# A nanobody against a Tetranychidae cystatin domain

The binder covers a mixed surface: one face of a helix, the strands beside it, and the loops at their edges. The target is a cystatin domain-containing protein from Tetranychidae, the spider mites, and the binder is a nanobody. Every structure here is modelled, and every change in binding is a computational model's prediction, not an observation.

Target sequence: MKLILVIAVCLIGASHQFRFGGWQTSDANSETIKDLAQVATEHRNSQINSLYYRTLVEIKSAKQQVVNGMKYELTLVLADTNCAKQDAGAKLCPVGQGAAKEECVYTIWVESTKEEPAVTSSSCTDL

Starting nanobody: QVQLQESGGGLVQAGSSLRLACAATGSNSGPLVMGWYRQAPGKQRGMVAIINSSGIADYADSVKGRFTISRDNAKNTVYLQMNSLKPEDTATYYCHALVLERSGGRLRIYNYWGQGTQVTVSS

This is the structural model for those sequences.
């Protein structure tokens, strides 16, 4: 009990005490980050020439910066699936063993004057 | 719908301190950014300080070093500690919240505003 409580308090205190020149790591498990990662995933599928859906398999990291709203930088792992993009269940399609993967760094701006988040940059590298 | 409730304004002498509070209710995931804006008579509303859920903050140049924004995520409440107040800080202070929510299957950006609280700094 005491060791577990000390560890939890230290982790919480350390994360809340750090202030950097505008950059902070973000909780990759938050609903906000998951929602934005899906925005990036849909953007990736709209940009690739494959007929098959490429699905999000990991959010490696998330960073955020307050800039007239919030800018996010997401490092994501996406993987090929065997589901066609137009299939109704494509977003739920499982990743097969040995599926090709890529790492993508996305910048998304949740700009306070806009209606929806926007992808401002993306860069993907085969894994 | 998000609702914002402000408190803590008042009339103080120059050099004094005040602490504003704003509680946000009705957001499922909590606001992404909360902040304070101010508007003096005859002027446009301007940013004073903004803060995200991770504690990253930004300030207008005119308040840096004097004002501190902080946030209690458990209560979705933002605070503005205003020190070394000057007559030019006199304004109506408005709470703002930036919220992402799904509406009709799309991720949408919403801006909510409080009713405002008056801060008056006499010389």
């Amino acid at each position: 009990m005491k060791l577990i409580l000390v560890i939890a308090v230290c982790l919480i205190g350390a994360s809340h005490q750090f202030r950097f020149g505008g950059w902070q790591t973000s909780d990759a498990n938050s609903e906000t980050i998951k929602d934005l990662a899906q925005v990036a995933t849909e953007h990736r599928n709209s940009q690739i020439n494959s007929l098959y859906y490429r699905t999000l398999v990991e959010i490696k990291s998330a960073k955020q910066q307050v800039v007239n709203g919030m800018k996010y930088e997401l490092t994501l792992v996406l993987a090929d699936t065997n589901c066609a993009k137009q299939d109704a269940g494509a977003k739920l399609c499982p990743v097969g063993q040995g599926a090709a993967k890529e790492e993508c760094v996305y910048t998304i701006w949740v700009e306070s004057t806009k209606e929806e988040p926007a992808v401002t940059s993306s860069s993907c590298t085969d894994l | 719908q998000v609702q914002l409730q402000e408190s803590g304004g008042g009339l103080v002498q120059a050099g004094s301190s005040l602490r504003l509070a704003c509680a946000a209710t009705g957001s499922n995931s909590g606001p992404l950014v909360m902040g304070w804006y101010r508007q003096a008579p005859g002027k446009q509303r301007g940013m004073v300080a903004i803060i995200n859920s991770s504690g990253i903050a930004d300030y207008a140049d005119s308040v840096k070093g004097r004002f501190t924004i902080s946030r209690d995520n458990a209560k979705n409440t933002v605070y503005l500690q205003m020190n070394s107040l000057k007559p030019e800080d006199t304004a109506t202070y408005y709470c703002h919240a930036l919220v992402l929510e799904r509406s009709g299957g799309r991720l949408r950006i919403y801006n909510y505003w409080g009713q405002g609280t008056q801060v008056t700094v006499s010389s």

Residues are numbered sequentially along each chain, not by an antibody scheme. On the target, the surface has four parts: the loop from Gln17 to Thr25, the helix from Thr32 to Val39, the strands and turn from Gln64 to Tyr72, and the stretch from Val110 to Pro117. In the starting model, the binder's CDR2 lies over target Gln24, Gln64, Val66 and Met70. Its CDR3 supplies most of the rest, with Leu100, Leu107 and Ile109 on nonpolar ground and Arg102, Arg106 and Arg108 facing target acids.

## CDR1 and CDR2 over Thr32, Gln24 and Val66

Step 1 combines L32Q + I56G + D58E. The result is superior by the score and becomes the working design. Binder Leu32 lay against target Thr32 and Val110; Gln32 gives up Val110 but hydrogen-bonds to Thr32, a polar match that plausibly helps. Ile56 covered target Gln24, whereas Gly56 only grazes Gln24 and Val66. Asp58 touched nothing, and Glu58 now skims Val66 and Val67. Nearby, binder Asn52 and Ser53 gain hydrogen bonds to Gln24 and Gln64. The three mutations arrive together, so none can be credited alone.

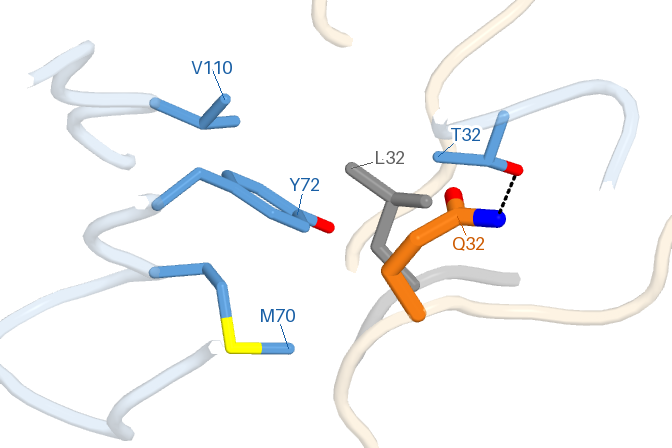
Close-up of L32Q, with the old side chain in gray, the new one in orange, and target residues Thr32, Met70, Tyr72 and Val110 in blue. Throughout, dashed lines are the polar contacts of just the one model drawn; only those that persist from model to model count as bonds in the text.

Step 2 tries G56N + E101V + S103E. By the score this is far inferior, and the working design stays as it was. Asn56 does find contacts: it lies on target Gln24 and Val66 and hydrogen-bonds to the backbone of Val66. Yet binder Asn52 and Ser53 lose their hydrogen bonds to Gln24 and Gln64, and Ser54 comes away from Gln24. Perhaps the larger polar side chain crowds out its neighbors. Positions 101 and 103 touch no target residue before or after, and the trio cannot be separated here.

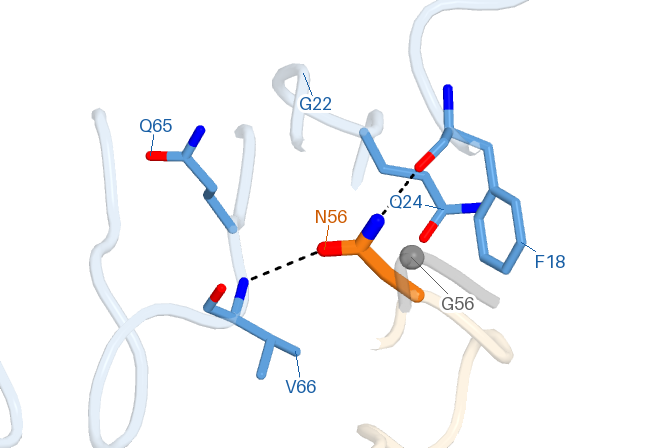
Close-up of G56N with target residues Phe18, Gly22, Gln24, Gln65 and Val66.

## The Asp35 contact and the tip of CDR3

Step 3 pairs E58D + R102K. The score puts it level with the working design, which is kept. Lys102 preserves the salt bridge that Arg102 makes with target Asp35, as expected when one positive charge replaces another. Asp58 loses the light touch that Glu58 had on Val66 and Val67, a small loss at this stage.

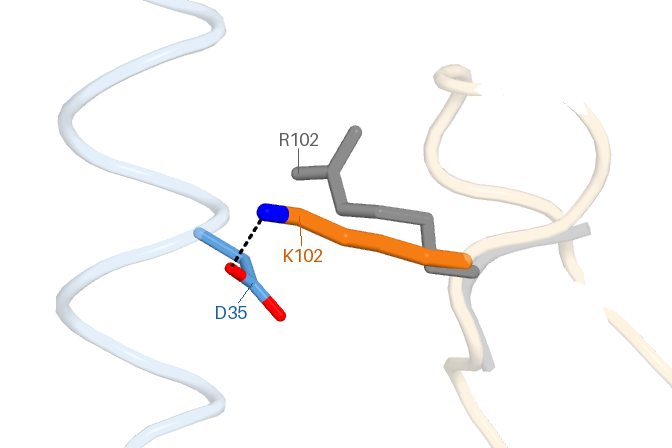
Close-up of R102K with target residue Asp35.

Step 4 tests S103E by itself. It is neither superior nor inferior by the score, so Ser103 remains. Neither side chain reaches the target, which fits the flat result. It also suggests that S103E alone does not account for the drop in step 2, leaving G56N, E101V or the combination under suspicion.

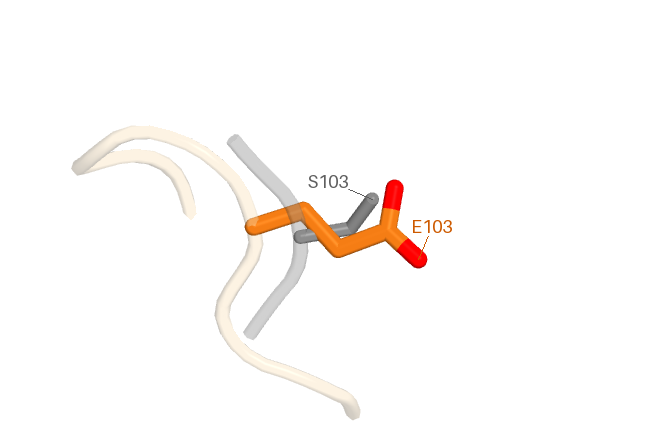
Close-up of S103E, with no target residue close enough to be drawn.

## CDR2 beside Gln24 and Gln64, and CDR3 beside the helix

Step 5 brings in P31L + S54A. This version is superior by the score, and both mutations are carried forward. The local contacts do not explain why: Leu31 touches no target residue, as Pro31 did not, and Ala54 merely brushes Gln24 and Gln64, where Ser54 had a hydrogen bond to Gln64. Binder Ser53 loses its hydrogen bond to Gln64 as well. The gains lie elsewhere, as binder Gln32 hydrogen-bonds to target Tyr72 and Glu58 to the backbone of Asn68. They may outweigh the losses, but the model does not show which mutation brings them.

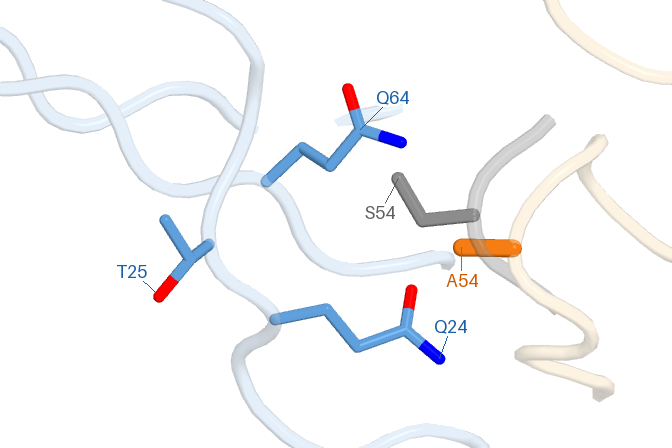
Close-up of S54A with target residues Gln24, Thr25 and Gln64.

Step 6 changes one CDR3 residue, L107F. It proves far inferior by the score and is dropped. Leu107 sits against target Asp35, Leu36, Val39 and Pro117; Phe107 keeps all of these but Leu36. The whole binder also shifts, and Glu58 loses its hydrogen bond to the backbone of Asn68. The likely reason is size: the bulkier aromatic ring seems not to fit here without moving the binder.

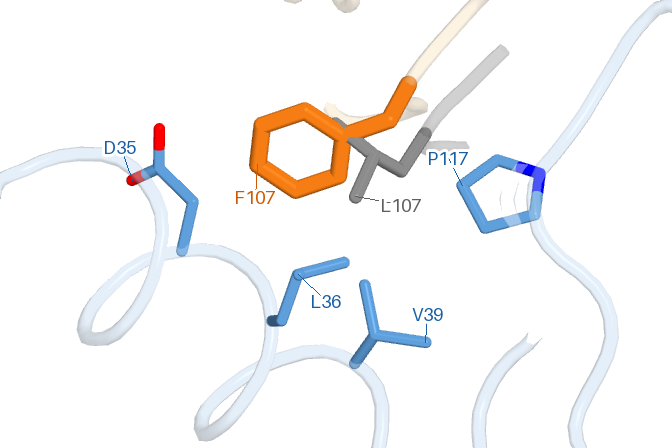
Close-up of L107F with target residues Asp35, Leu36, Val39 and Pro117.

Step 7 returns to CDR2 with A54L. Alone, this mutation is superior by the score, and Leu54 joins the working design. Ala54 hardly met the target, but Leu54 lies against Gln24 and Gln64, and its backbone hydrogen-bonds to Gln24. In CDR1, Gln32 now rests on target Tyr72 while giving up its hydrogen bond to Thr32, and binder Val33 trades Met70 for Val66 and Gly69. A larger nonpolar side chain probably covers the carbon chains of the two glutamines better than alanine can.

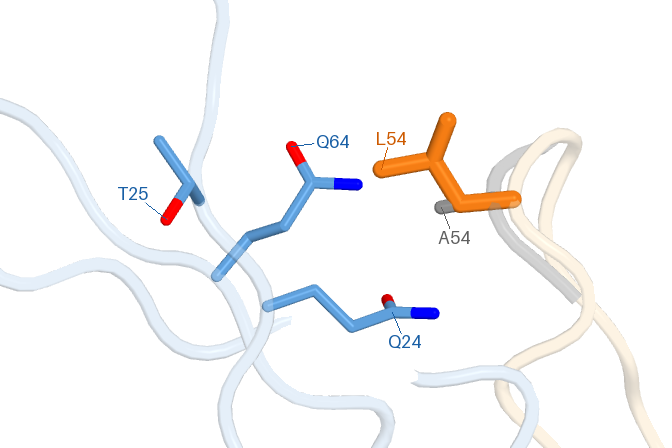
Close-up of A54L with target residues Gln24, Thr25 and Gln64.

## CDR3 along Val110 to Pro117, and CDR1 at Tyr72

Step 8 joins G55R + L100F + I109A. The combination is far inferior by the score, and the working design is unchanged. Ala109 keeps its backbone hydrogen bond with target Glu115 but loses Val110, Lys114, Glu116 and Pro117, all of which Ile109 covers. Phe100 leaves Pro117 and reaches Thr32 and Tyr72, while Arg55 only grazes Gln24, just as Gly55 does. Binder Gln32 also comes off Tyr72. The shrunken side chain at 109 is a reasonable suspect, though the step cannot isolate it.

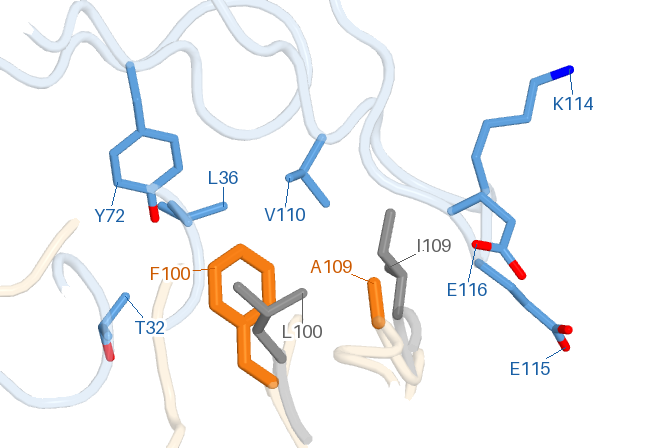
Close-up of I109A and L100F with target residues Thr32, Leu36, Tyr72, Val110, Lys114, Glu115 and Glu116.

Step 9 shortens two side chains, Q32N + E58D. The outcome is inferior by the score, so Gln32 and Glu58 stay. Asn32 hydrogen-bonds to target Thr32 and Tyr72 but no longer lies against Tyr72. Asp58 loses both Val67 and the hydrogen bond to the backbone of Asn68. Shorter reach is the probable cause. E58D cost little in step 3, but Glu58 did not have that hydrogen bond then.

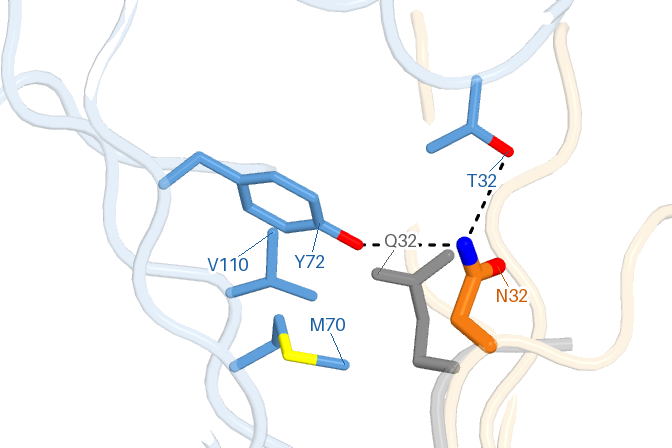
Close-up of Q32N with target residues Thr32, Met70, Tyr72 and Val110.

Step 10 makes G55A + R106N. By the score it matches the working design, which is retained. Ala55 grazes target Gln24 as Gly55 does. Asn106 gives up the salt bridge between Arg106 and target Glu116, with no visible penalty, perhaps because binder Arg108 also pairs with Glu116.

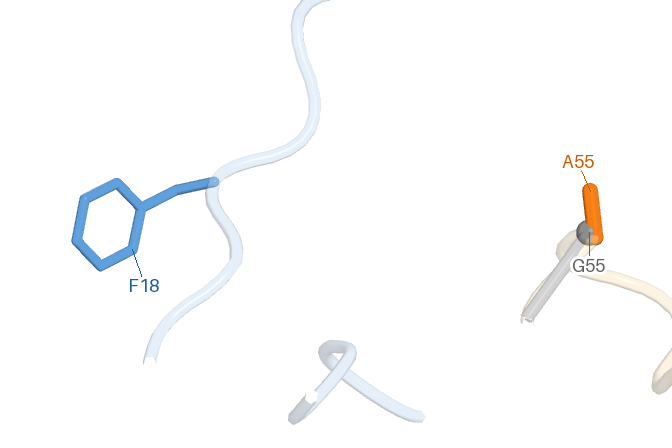
Close-up of G55A with target residue Phe18.

## CDR2 over Val66 and Met70

Step 11 enlarges two CDR2 side chains and alters a third, N52F + L54Y + Y59L. It comes out far inferior by the score and is set aside. Phe52 stays on target Val66 and Met70 but loses the hydrogen bond of Asn52 to Gln24. Tyr54 adds Met70 to Gln24 and Gln64, without the backbone hydrogen bond, and Leu59 loses a faint touch on Phe20. The binder shifts, and Val33 leaves Val66 and Gly69. Added aromatic bulk may force that movement, but the three mutations share the blame.

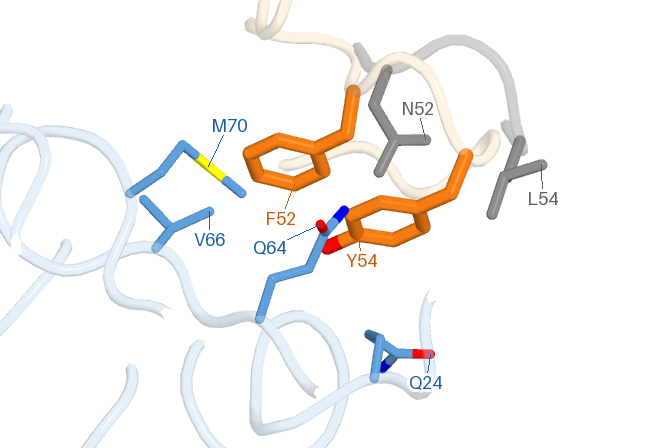
Close-up of L54Y and N52F, with the old binder laid onto the new pose, and target residues Gln24, Gln64, Val66 and Met70.

Step 12 replaces the same asparagine with serine, N52S. The two designs are on a par by the score, and Asn52 is kept. Ser52 has no hydrogen bond to target Gln24 and only light contact with Gln24, Gln64, Val66 and Met70. Asn52's contacts therefore seem to add little predicted affinity, and losing that hydrogen bond is unlikely to explain step 11 alone.

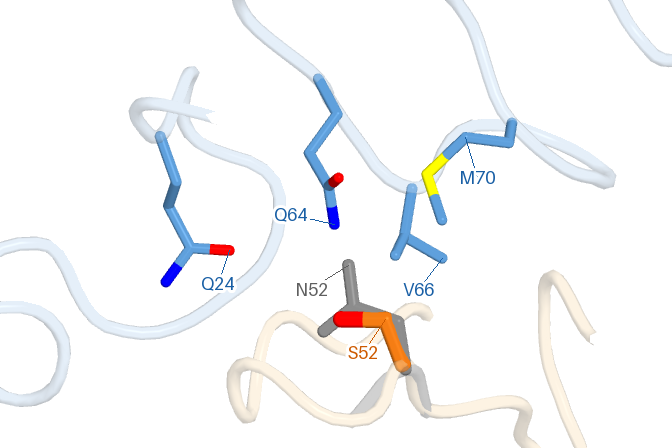
Close-up of N52S with target residues Gln24, Gln64, Val66 and Met70.

## Leu98, Leu100 and their neighbors

Step 13 tries L98N + L100F. This pair is inferior by the score and goes no further. Asn98 loses target Ser112 and just meets Val110. Phe100 moves onto Thr32, Tyr72 and Val110, leaving Leu36 and Pro117, while Gln32 loses Tyr72. One plausible reading is that the ring takes the place of Gln32 at Tyr72; the share due to L98N is unknown.

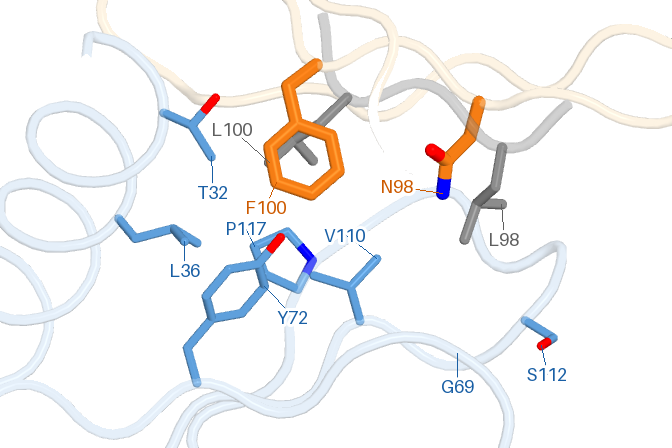
Close-up of L100F and L98N with target residues Thr32, Leu36, Gly69, Tyr72, Val110, Ser112 and Pro117.

Step 14 examines L98F alone. It too is inferior by the score, and Leu98 stays. Phe98 actually touches more of the target than Leu98 does, adding Gly69, Val110 and Glu111 to Ser112. Meanwhile binder Gln32 comes off Tyr72, and Val33 leaves Val66 and Gly69. The larger ring may gain its contacts at the expense of CDR1.

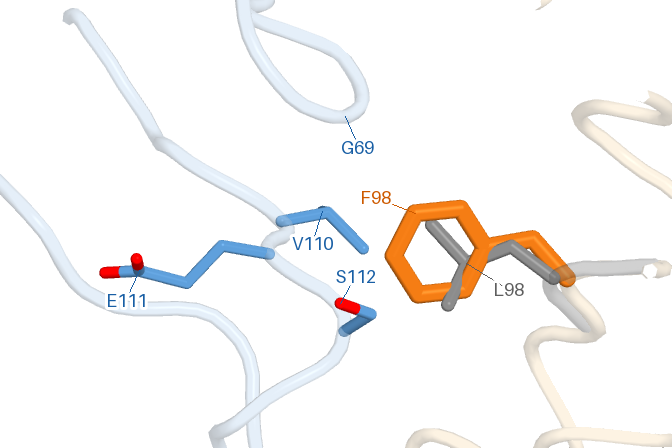
Close-up of L98F with target residues Gly69, Val110, Glu111 and Ser112.

Step 15 swaps a residue at the edge of CDR2, Y59H. The score barely separates it from the working design, and Tyr59 is kept. His59 loses only a faint touch on target Phe20, while binder Leu98 gains contact with Val110. So little contact at 59 fits so little change.

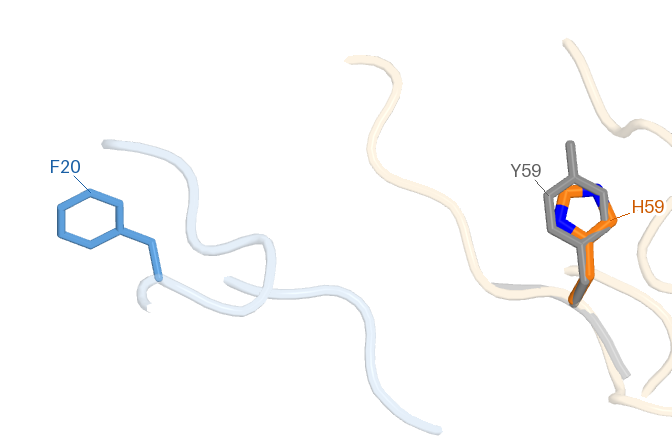
Close-up of Y59H with target residue Phe20.

Step 16 rebuilds three CDR3 positions, L100Y + R108H + N111Y. The score rates it inferior, and none is adopted. Tyr100 reaches target Thr32, Tyr72 and Val110, with a hydrogen bond to Tyr72, but leaves Leu36 and Pro117. His108 loses the salt bridge of Arg108 with Glu116. Tyr111 hydrogen-bonds to the backbone of Thr113 instead of Ser112. Gln32 again loses Tyr72. The lost charge pairing may matter, but the mutations are not separated.

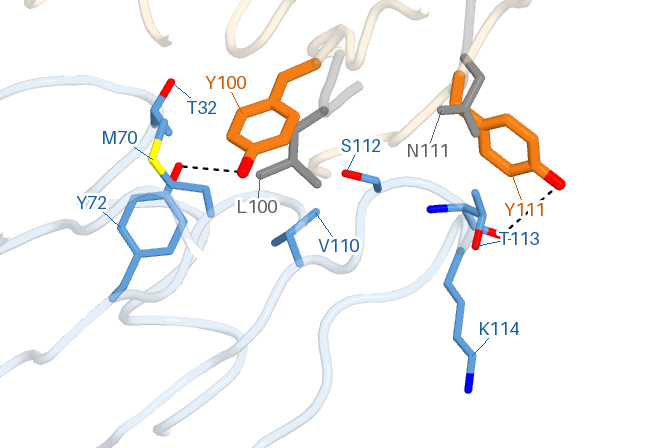
Close-up of L100Y and N111Y with target residues Thr32, Met70, Tyr72, Val110, Ser112, Thr113 and Lys114.

## The final design and what this target wants

The working design from step 7 is the overall best, and far superior to the start by the score. It carries P31L + L32Q + S54L + I56G + D58E.

Final nanobody: QVQLQESGGGLVQAGSSLRLACAATGSNSGLQVMGWYRQAPGKQRGMVAIINSLGGAEYADSVKGRFTISRDNAKNTVYLQMNSLKPEDTATYYCHALVLERSGGRLRIYNYWGQGTQVTVSS

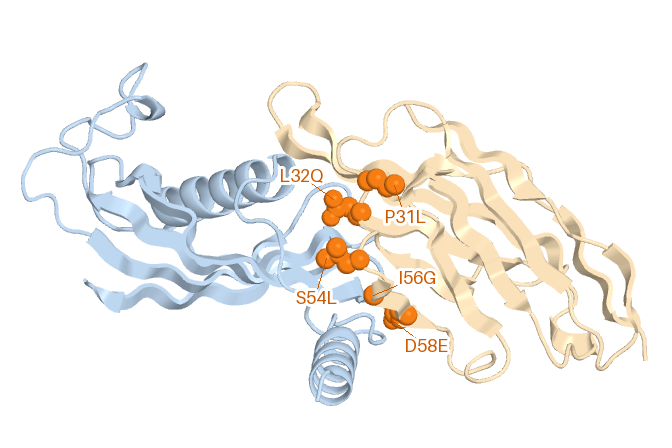
The whole final complex, with the target in pale blue, the binder in pale orange, and side chains that differ from the start as orange spheres.

The predictions favor a binder that keeps CDR1, CDR2 and CDR3 seated together. At 32, glutamine suits target Thr32 and Tyr72; asparagine did worse, though alongside E58D. At 54, a medium nonpolar side chain is the clearest gain, since leucine beat alanine in a single change against Gln24 and Gln64. Glycine at 56 and glutamate at 58 belong to the best design, but their separate worth is untested.

In CDR3, leucine is favored at 107 and 98, where phenylalanine alone did worse. Leucine also looks best at 100, against Leu36, Val110 and Pro117, though the aromatic replacements there always came with other mutations. Ile109 probably deserves its size, with the same caution. A positive charge at 102 suits Asp35, and lysine appears to serve as well as arginine. Arg108 offers a similar match to Glu116, while Arg106 seems less essential.

Positions 52, 59 and 103 tolerate the single changes tried, so they are gentler places to vary. The main thing to avoid is bulk that buys local contacts by disturbing the rest: Phe98 touched more of the target and still scored worse.